User: The target is the bacterial co-chaperonin GroES: MSLNIKPLGDRVVVEAAAAEEKTASGIIIPDTAKEKPQVGTIVAVGPGRAADTGTVIAPTVKVGDKVLYGKYAGTETSYEGKEYLIMRESDIYAVL
The starting antibody Fv is: VH: QVQLQQSGPGLVKPSGTLSLTCAVSGASISSNNVYSWVRQSPGRGLEWIGGIYHNGRTNYSPSLKSRVTMSVDQPKNQFSLHLTSVTAADTAVYYCARSSPLSAYWGQGTLVTVSS VL: DIQLTQSPSSLSVSVGDRVTITCRASQAIGDDLAWYQQKPGKAPKLLLYAADRLQSGVPSRFSGSGSGTDFTLTISSLQPEDFATYYCQHGLHKMFFGGGTKVEIK

Co-folded model of the target and the binder:
């Protein structure tokens, strides 16, 4: 891995998929939903959440996973000319 | 620290072609953003012209679509607008922009005047 | 296509006033509504996105509300630097703009 962003705790770094307009069946769907999920790839994962007992709860996602996440989840960050999202694992809806 | 820097002539003759370029710094042109042109005139406010993706796919405003071409040059980290057959009605301040669901960055604006 | 109608088109107000600007979409757009501030000679600046989320660095006196077709931008106590024109905007892949609301000193 050449990525030098090391997320803390239960944070993960996501590279968002292409922003191209798409439909499920080729039909343009009006934006009537409050939130539309996005697709991205995990590129870094933090060590996990510390439990009350001091035990680290390992993240359930790993580098390379394709994930669904909330449209407005995370914080955009630029690093070495590339752009990433930093979000909490709880912002991840599913591994694809 | 993404910045968009516009360049191109501010004066275009009627029936000519308006050509503008937007240079992106602080980040590469990327698949997770839309790169747009918007113009603004006193009588019509902000008007979307079109958008382009990193792979060259475009969406154009229906009212301008017959006269608009956009392009992207990933090696130069630039995207461009061409508007043909201009008239005085195309006189406006032209802005480039880069957008995601979470952010938008705009160029400084270029006043383009269509005059003989 | 989606039309965004802002009201009022202009406001004459004093420093300290509460300012309310509305934006109405011609069809439901969920919460996909942004607000921009523009000062003369400058590019538009993003204030809020997703109807009610403040962009980084935007003062907390700015707030937004609404979903569906009716949206509101509120400035709780107007400051001298807030005299500007405000635009609502919808869409990422295609952009639709409101006609603007000019907020001027009384």
């Amino acid at each position: 891995m050449s990525l030098n962003i090391k997320p803390l705790g239960d944070r993960v770094v996501v590279e968002a998929a292409a922003a191209e307009e798409k439909t499920a069946s080729g039909i343009i769907i009006p934006d009537t939903a409050k939130e539309k999920p996005q697709v991205g790839t995990i590129v870094a994962v933090g060590p996990g959440r510390a439990a009350d007992t001091g035990t680290v709860i390992a993240p359930t996602v790993k580098v390379g996973d394709k994930v669904l996440y909330g449209k407005y989840a995370g914080t955009e960050t630029s690093y070495e000319g590339k752009e990433y999202l930093i979000m909490r694992e709880s912002d991840i809806y599913a591994v694809l | 620290q993404v910045q968009l820097q516009q360049s191109g002539p501010g004066l275009v003759k009627p029936s000519g072609t308006l050509s503008l370029t937007c240079a992106v710094s602080g980040a590469s042109i990327s698949s997770n953003n839309v790169y747009s042109w918007v113009r603004q005139s006193p009588g019509r406010g902000l008007e979307w012209i079109g958008g382009i993706y990193h792979n060259g796919r475009t969406n154009y405003s229906p009212s301008l679509k017959s006269r608009v071409t956009m392009s992207v040059d990933q090696p130069k980290n630039q995207f461009s607008l061409h508007l043909t057959s201009v008239t005085a009605a195309d006189t406006a301040v032209y802005y480039c922009a880069r957008s995601s669901p979470l952010s938008a960055y705009w160029g400084q604006g270029t006043l383009v005047t269509v005059s003989s | 296509d989606i039309q965004l109608t802002q009201s009022p088109s202009s406001l004459s107000v004093s420093v300290g006033d509460r300012v309310t600007i509305t934006c109405r979409a011609s069809q439901a757009i969920g919460d996909d509504l942004a607000w921009y501030q523009q000062k003369p000679g400058k590019a538009p600046k993003l204030l809020l996105y997703a109807a009610d989320r403040l962009q980084s660095g935007v003062p907390s006196r700015f707030s937004g509300s609404g979903s569906g077709t009716d949206f509101t931008l509120t400035i709780s106590s107007l400051q001298p630097e807030d005299f500007a024109t405000y635009y609502c905007q919808h869409g990422l892949h295609k952009m639709f703009f409101g006609g603007g609301t000019k907020v001027e000193i009384k």
How does it sit?

Expert: Every structure and binding effect here is a computational prediction, not a measurement. Numbering runs sequentially along each chain; binder residues carry VH or VL, and unlabelled ones are the target's. VH CDR-H1 and CDR-H2 cover the stretch from A16 to E20, with CDR-H1 also reaching E83. CDR-H3 hydrogen-bonds to E76 and lies against K71 and Y72. VL flanks Y72 and forms a salt bridge with K71.

User: The first round is VL D31N+R53K. VL D31 rests against K34, while VL R53 lies on Y72 and hydrogen-bonds to its backbone. What does the pair do to predicted affinity?

Expert: Nothing meaningful; predicted affinity holds steady, so the starting design stays. The asparagine only grazes K34 and Y72, and the lysine still lies on Y72 without the hydrogen bond. Neither the aspartate's charge nor that bond seems essential here.

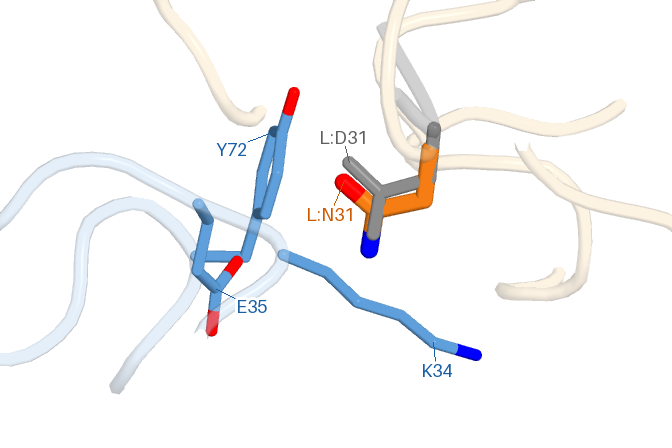
VL D31N near K34, E35 and Y72, with the old side chain gray, the new one orange and target residues blue. Only one of the repeated predictions is pictured each time, with dashes for its possible hydrogen bonds; the text follows the consensus of the predictions, so the two can differ.

User: VL D32 forms the bridge to K71 but sits near the like-charged target D31. True or false: VL D32Y is predicted to bind about as well as the best design so far?

Expert: False; it is predicted to bind worse, with no reliable placement on the target. Losing the salt bridge and adding bulk probably outweigh any relief from repulsion.

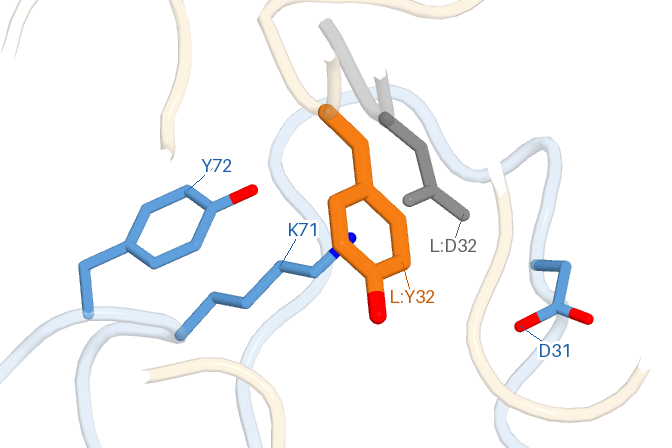
VL D32Y with the target's D31, K71 and Y72.

User: VH Y53 lies against A19 and E20, and VH S103 hydrogen-bonds to E76. Is VH Y53F+S103Y expected to bind less well than the best design so far?

Expert: Yes, it is predicted to bind more weakly, and the pose becomes uncertain. A large ring may not fit where serine meets E76, but the hydroxyl lost from VH Y53 could also matter.

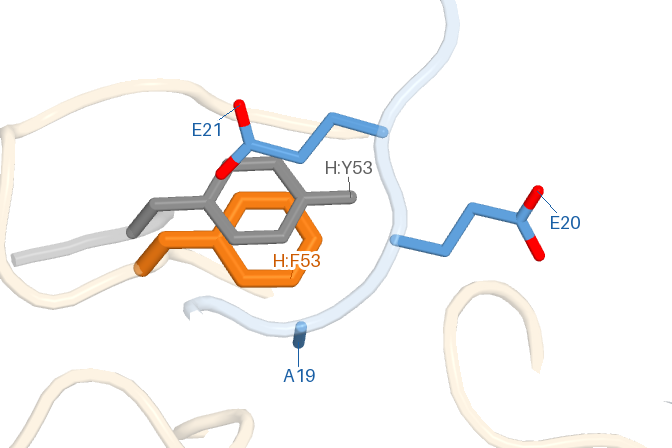
VH Y53F beside A19, E20 and E21.

User: VH S100 also hydrogen-bonds to E76. Would VH S100Y strengthen predicted binding?

Expert: No, predicted binding weakens instead, and no dependable pose emerges. Tyrosine keeps a hydroxyl but holds it much farther from the backbone, so it probably cannot replace serine's close approach to the carboxylate.

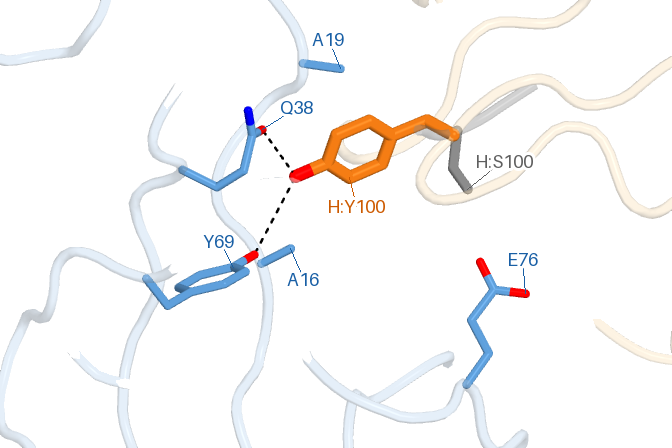
VH S100Y amid A16, A19, Q38, Y69 and E76.

User: VH A27 touches E83, and VL D31 touches K34. Does VH A27S + VL D31W help, hurt or make no difference?

Expert: It hurts in the prediction, leaving the binding mode unclear. Since asparagine is tolerated at VL 31, tryptophan's bulk is a likelier problem than the lost charge, though the serine cannot be cleared.

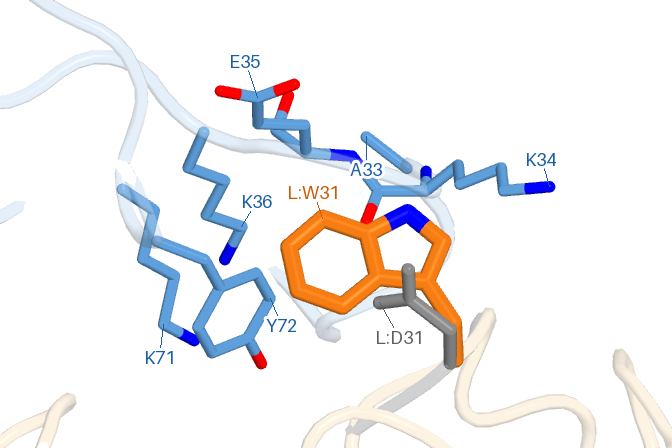
VL D31W, laid onto the earlier design's pose, near A33 through K36, K71 and Y72.

User: VH N55 hydrogen-bonds to E20. How would VH N55D fare against the best design so far?

Expert: Likely on par in predicted binding, so it is not adopted. The aspartate makes no lasting target contact, plausibly because E20 repels it, and VH Y53 also leaves E20. A new hydrogen bond from VL H93 to the E20 backbone may compensate.

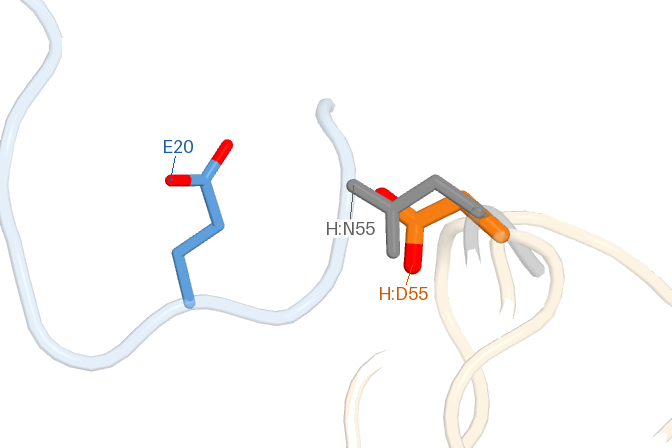
VH N55D next to E20.

User: VH S31 sits against A18 and shares a backbone hydrogen bond with A19. What does VH S31A do to computed affinity?

Expert: Predicted affinity barely moves, and the serine stays. Alanine keeps both contacts, which suggests that this position works through its backbone and needs no hydroxyl.

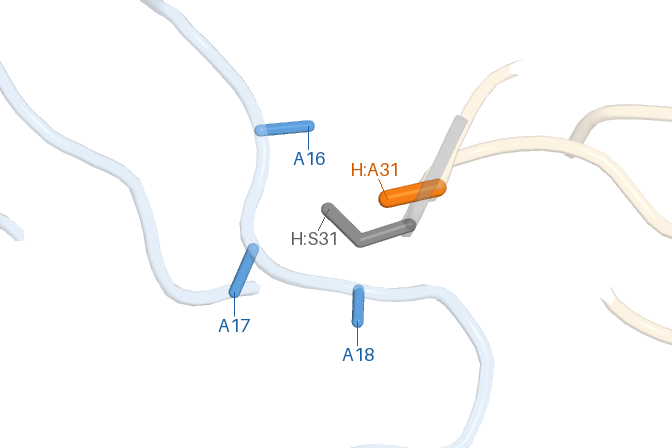
VH S31A alongside A16, A17 and A18.

User: Take VH N55V+L102F. The asparagine bonds to E20, and the leucine nestles against Y72 and E76. True or false: predicted binding stays about equal?

Expert: False; the variant is expected to bind worse and has no trustworthy pose. Valine cannot make the E20 bond, but aspartate loses it too at little cost, so suspicion leans toward the larger, stiffer phenylalanine.

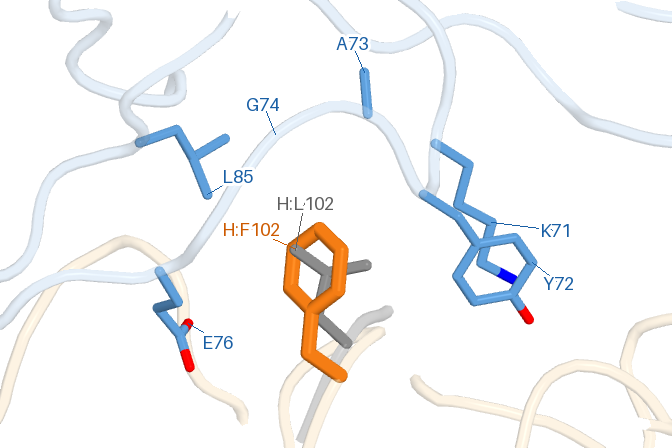
VH L102F among K71 through G74, E76 and L85.

User: Consider VH A27I+L102F, changing the alanine against E83 and that same leucine. Is this variant expected to bind less well?

Expert: Yes, predicted binding is weaker, again without a settled pose. Phenylalanine is common to both rounds and may crowd Y72 and E76. It is never tested alone, however, and both variants that change VH A27 also do worse.

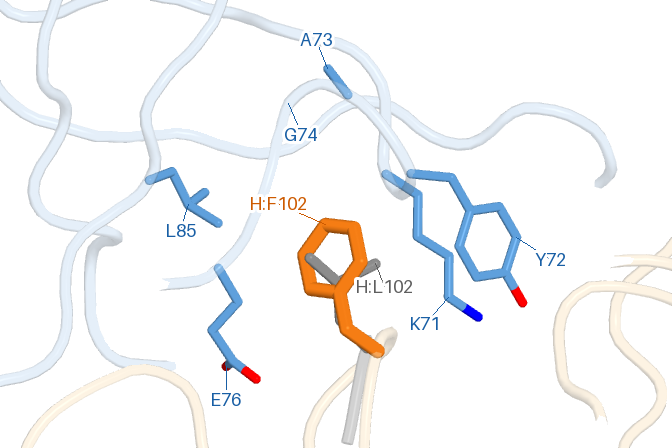
VH L102F with K71, Y72, A73, G74, E76 and L85.

User: VH N32 touches A16, and VH N33 hydrogen-bonds to E83. Would VH N32Y+N33F strengthen modelled binding?

Expert: Yes, predicted binding gets stronger, and this becomes the best design so far. The tyrosine lies against A16 and E76 and hydrogen-bonds to E76, while the phenylalanine rests on E83. VL H93 and VL K94 gain contacts with target D31. The rings probably cover this strand surface better than the asparagines, enough to offset three losses: VH A27 against E83, the backbone bond from VH S28 to G81, and the salt bridge from VH R98 to E83.

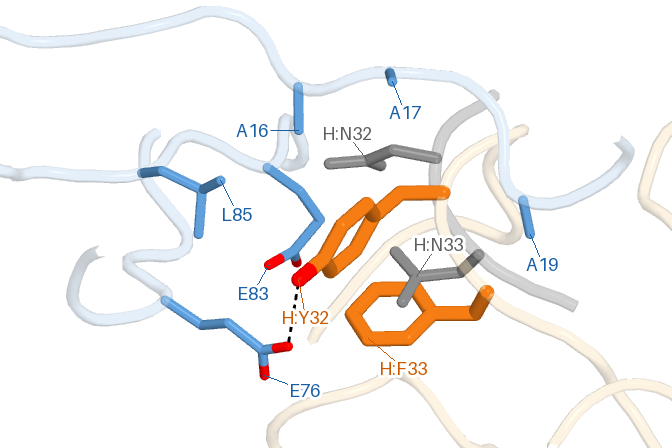
VH N32Y+N33F with A16, A17, A19, E76, E83 and L85.

User: VH Y32 now touches A16 and bonds to E76, while VH R57 only brushes E20 and G26. How would you rate VH Y32N+R57K?

Expert: It hurts predicted binding, so both are dropped. The asparagine bonds to the E83 backbone instead, the lysine settles against E20, and VL L92 and VL H93 lose their hold on target D31. This suggests the tyrosine matters even with VH F33 present, although the lysine may share the blame.

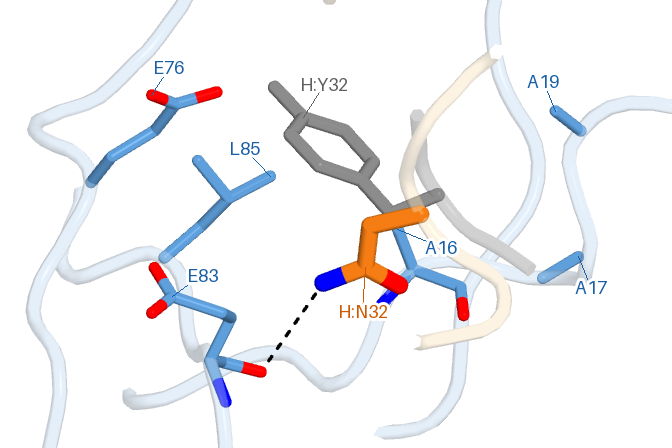
VH Y32N near A16, A17, A19, E76, E83 and L85.

User: VL A50 sits against Y72. How would VL A50R compare with the best design so far?

Expert: Likely worse, by the prediction. The arginine keeps touching Y72 and gains a salt bridge to E35, and VH Y32 reaches L85. But VL R53 loses both its packing and its hydrogen bond with Y72. The long side chain may displace its neighbour, costing more than the bridge earns.

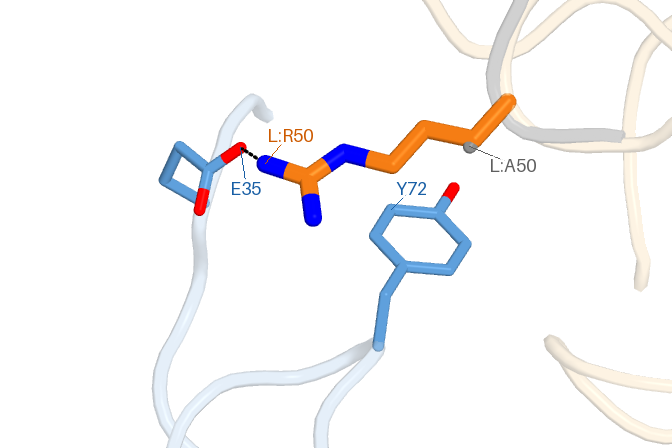
VL A50R with E35 and Y72.

User: VH S103 bonds to E76, and VL G91 just skims target D31. What does VH S103M + VL G91T do to predicted affinity?

Expert: It lowers predicted affinity sharply, and no credible pose remains. Methionine cannot supply serine's hydrogen bond, echoing the earlier variant with tyrosine there. Threonine may also strain a loop that relies on glycine, so the two effects cannot be separated.

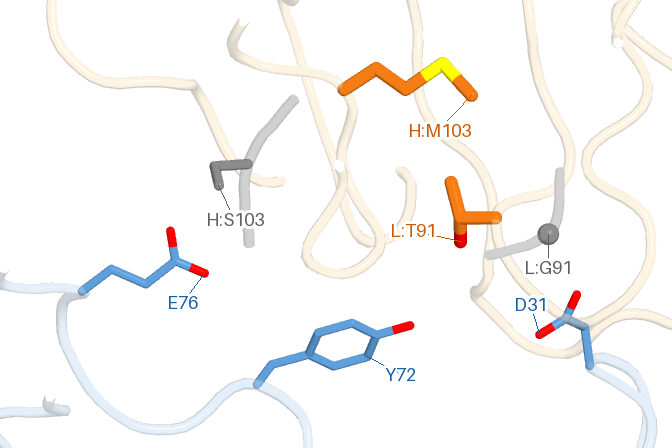
VH S103M + VL G91T, laid onto the earlier design's pose, with the target's D31, Y72 and E76.

User: VL L92 makes a backbone hydrogen bond with target D31. True or false: VL L92D is predicted to bind about as well as the best design so far?

Expert: False; it is predicted to bind better and is carried forward. The aspartate forms a salt bridge with K71. VL D32 adds a bridge to K36 and a hydrogen bond to Y72, and VH Y32 extends to E83. VL H93 lets go of target D31, and VL R53 no longer lies against Y72. An extra acid facing these lysines is probably worth more than those contacts.

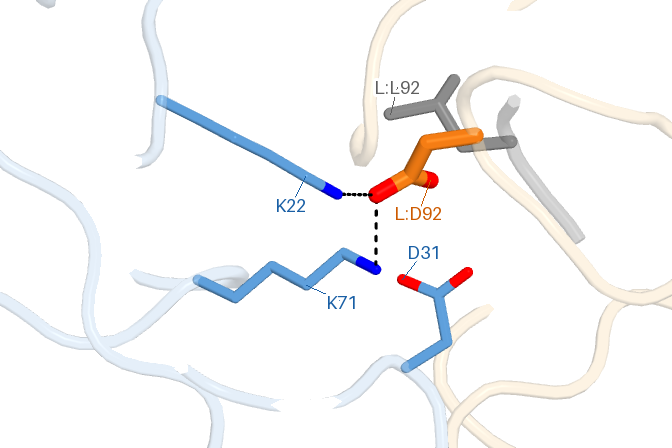
VL L92D with the target's K22, D31 and K71.

User: VH S30 makes only glancing contact with E83. Is VH S30D expected to bind less well than the best design so far?

Expert: No, it is predicted to bind better, and the substitution is kept. The aspartate sits against E83, and VL G30 gains a backbone hydrogen bond with target D31. The contacts do not readily explain why an acid beside an acid helps; a small shift in the overall fit is one possibility.

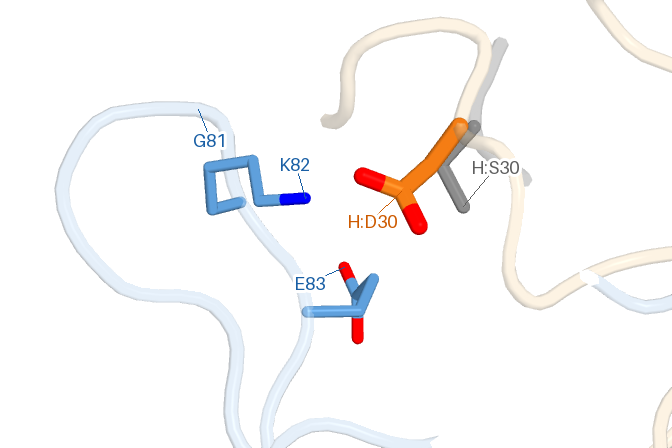
VH S30D near G81, K82 and E83.

User: Which design is best overall?

Expert: The one with VH S30D+N32Y+N33F + VL L92D. It is predicted to bind far better than the start, with a confidently modelled interface.
Its sequence is: VH: QVQLQQSGPGLVKPSGTLSLTCAVSGASIDSYFVYSWVRQSPGRGLEWIGGIYHNGRTNYSPSLKSRVTMSVDQPKNQFSLHLTSVTAADTAVYYCARSSPLSAYWGQGTLVTVSS VL: DIQLTQSPSSLSVSVGDRVTITCRASQAIGDDLAWYQQKPGKAPKLLLYAADRLQSGVPSRFSGSGSGTDFTLTISSLQPEDFATYYCQHGDHKMFFGGGTKVEIK

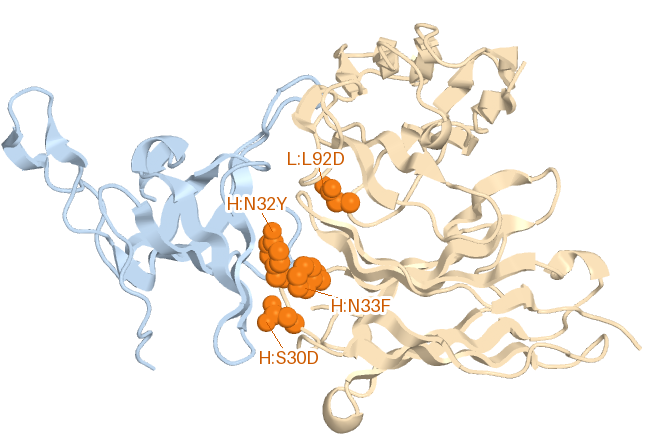
The whole final complex, with the target pale blue, the binder pale orange and side chains that differ from the start as orange spheres.

User: What does this target want from a binder?

Expert: The predictions favor hydrogen-bond donors around E76: small serines at VH 100 and 103, and tyrosine at VH 32, which also covers A16, E83 and L85. Beside it, phenylalanine at VH 33 and aspartate at VH 30 meet E83. They also favor acids at VL 32 and 92 facing K71, the former reaching K36 too.

Y72 is enclosed by VH P101, VH L102, VL Y49 and a small VL A50, with VL R53 bonding to its backbone. At A18 to E20, serine or alanine serves at VH 31, while VH Y53 packs and VH H54 and VH N55 supply hydrogen bonds.

The predictions argue against tyrosine at VH 100 or VL 32 and arginine at VL 50. Less certainly, since these substitutions come only in pairs, they discourage larger side chains at VH 27, 102 and 103 and at VL 31 and 91.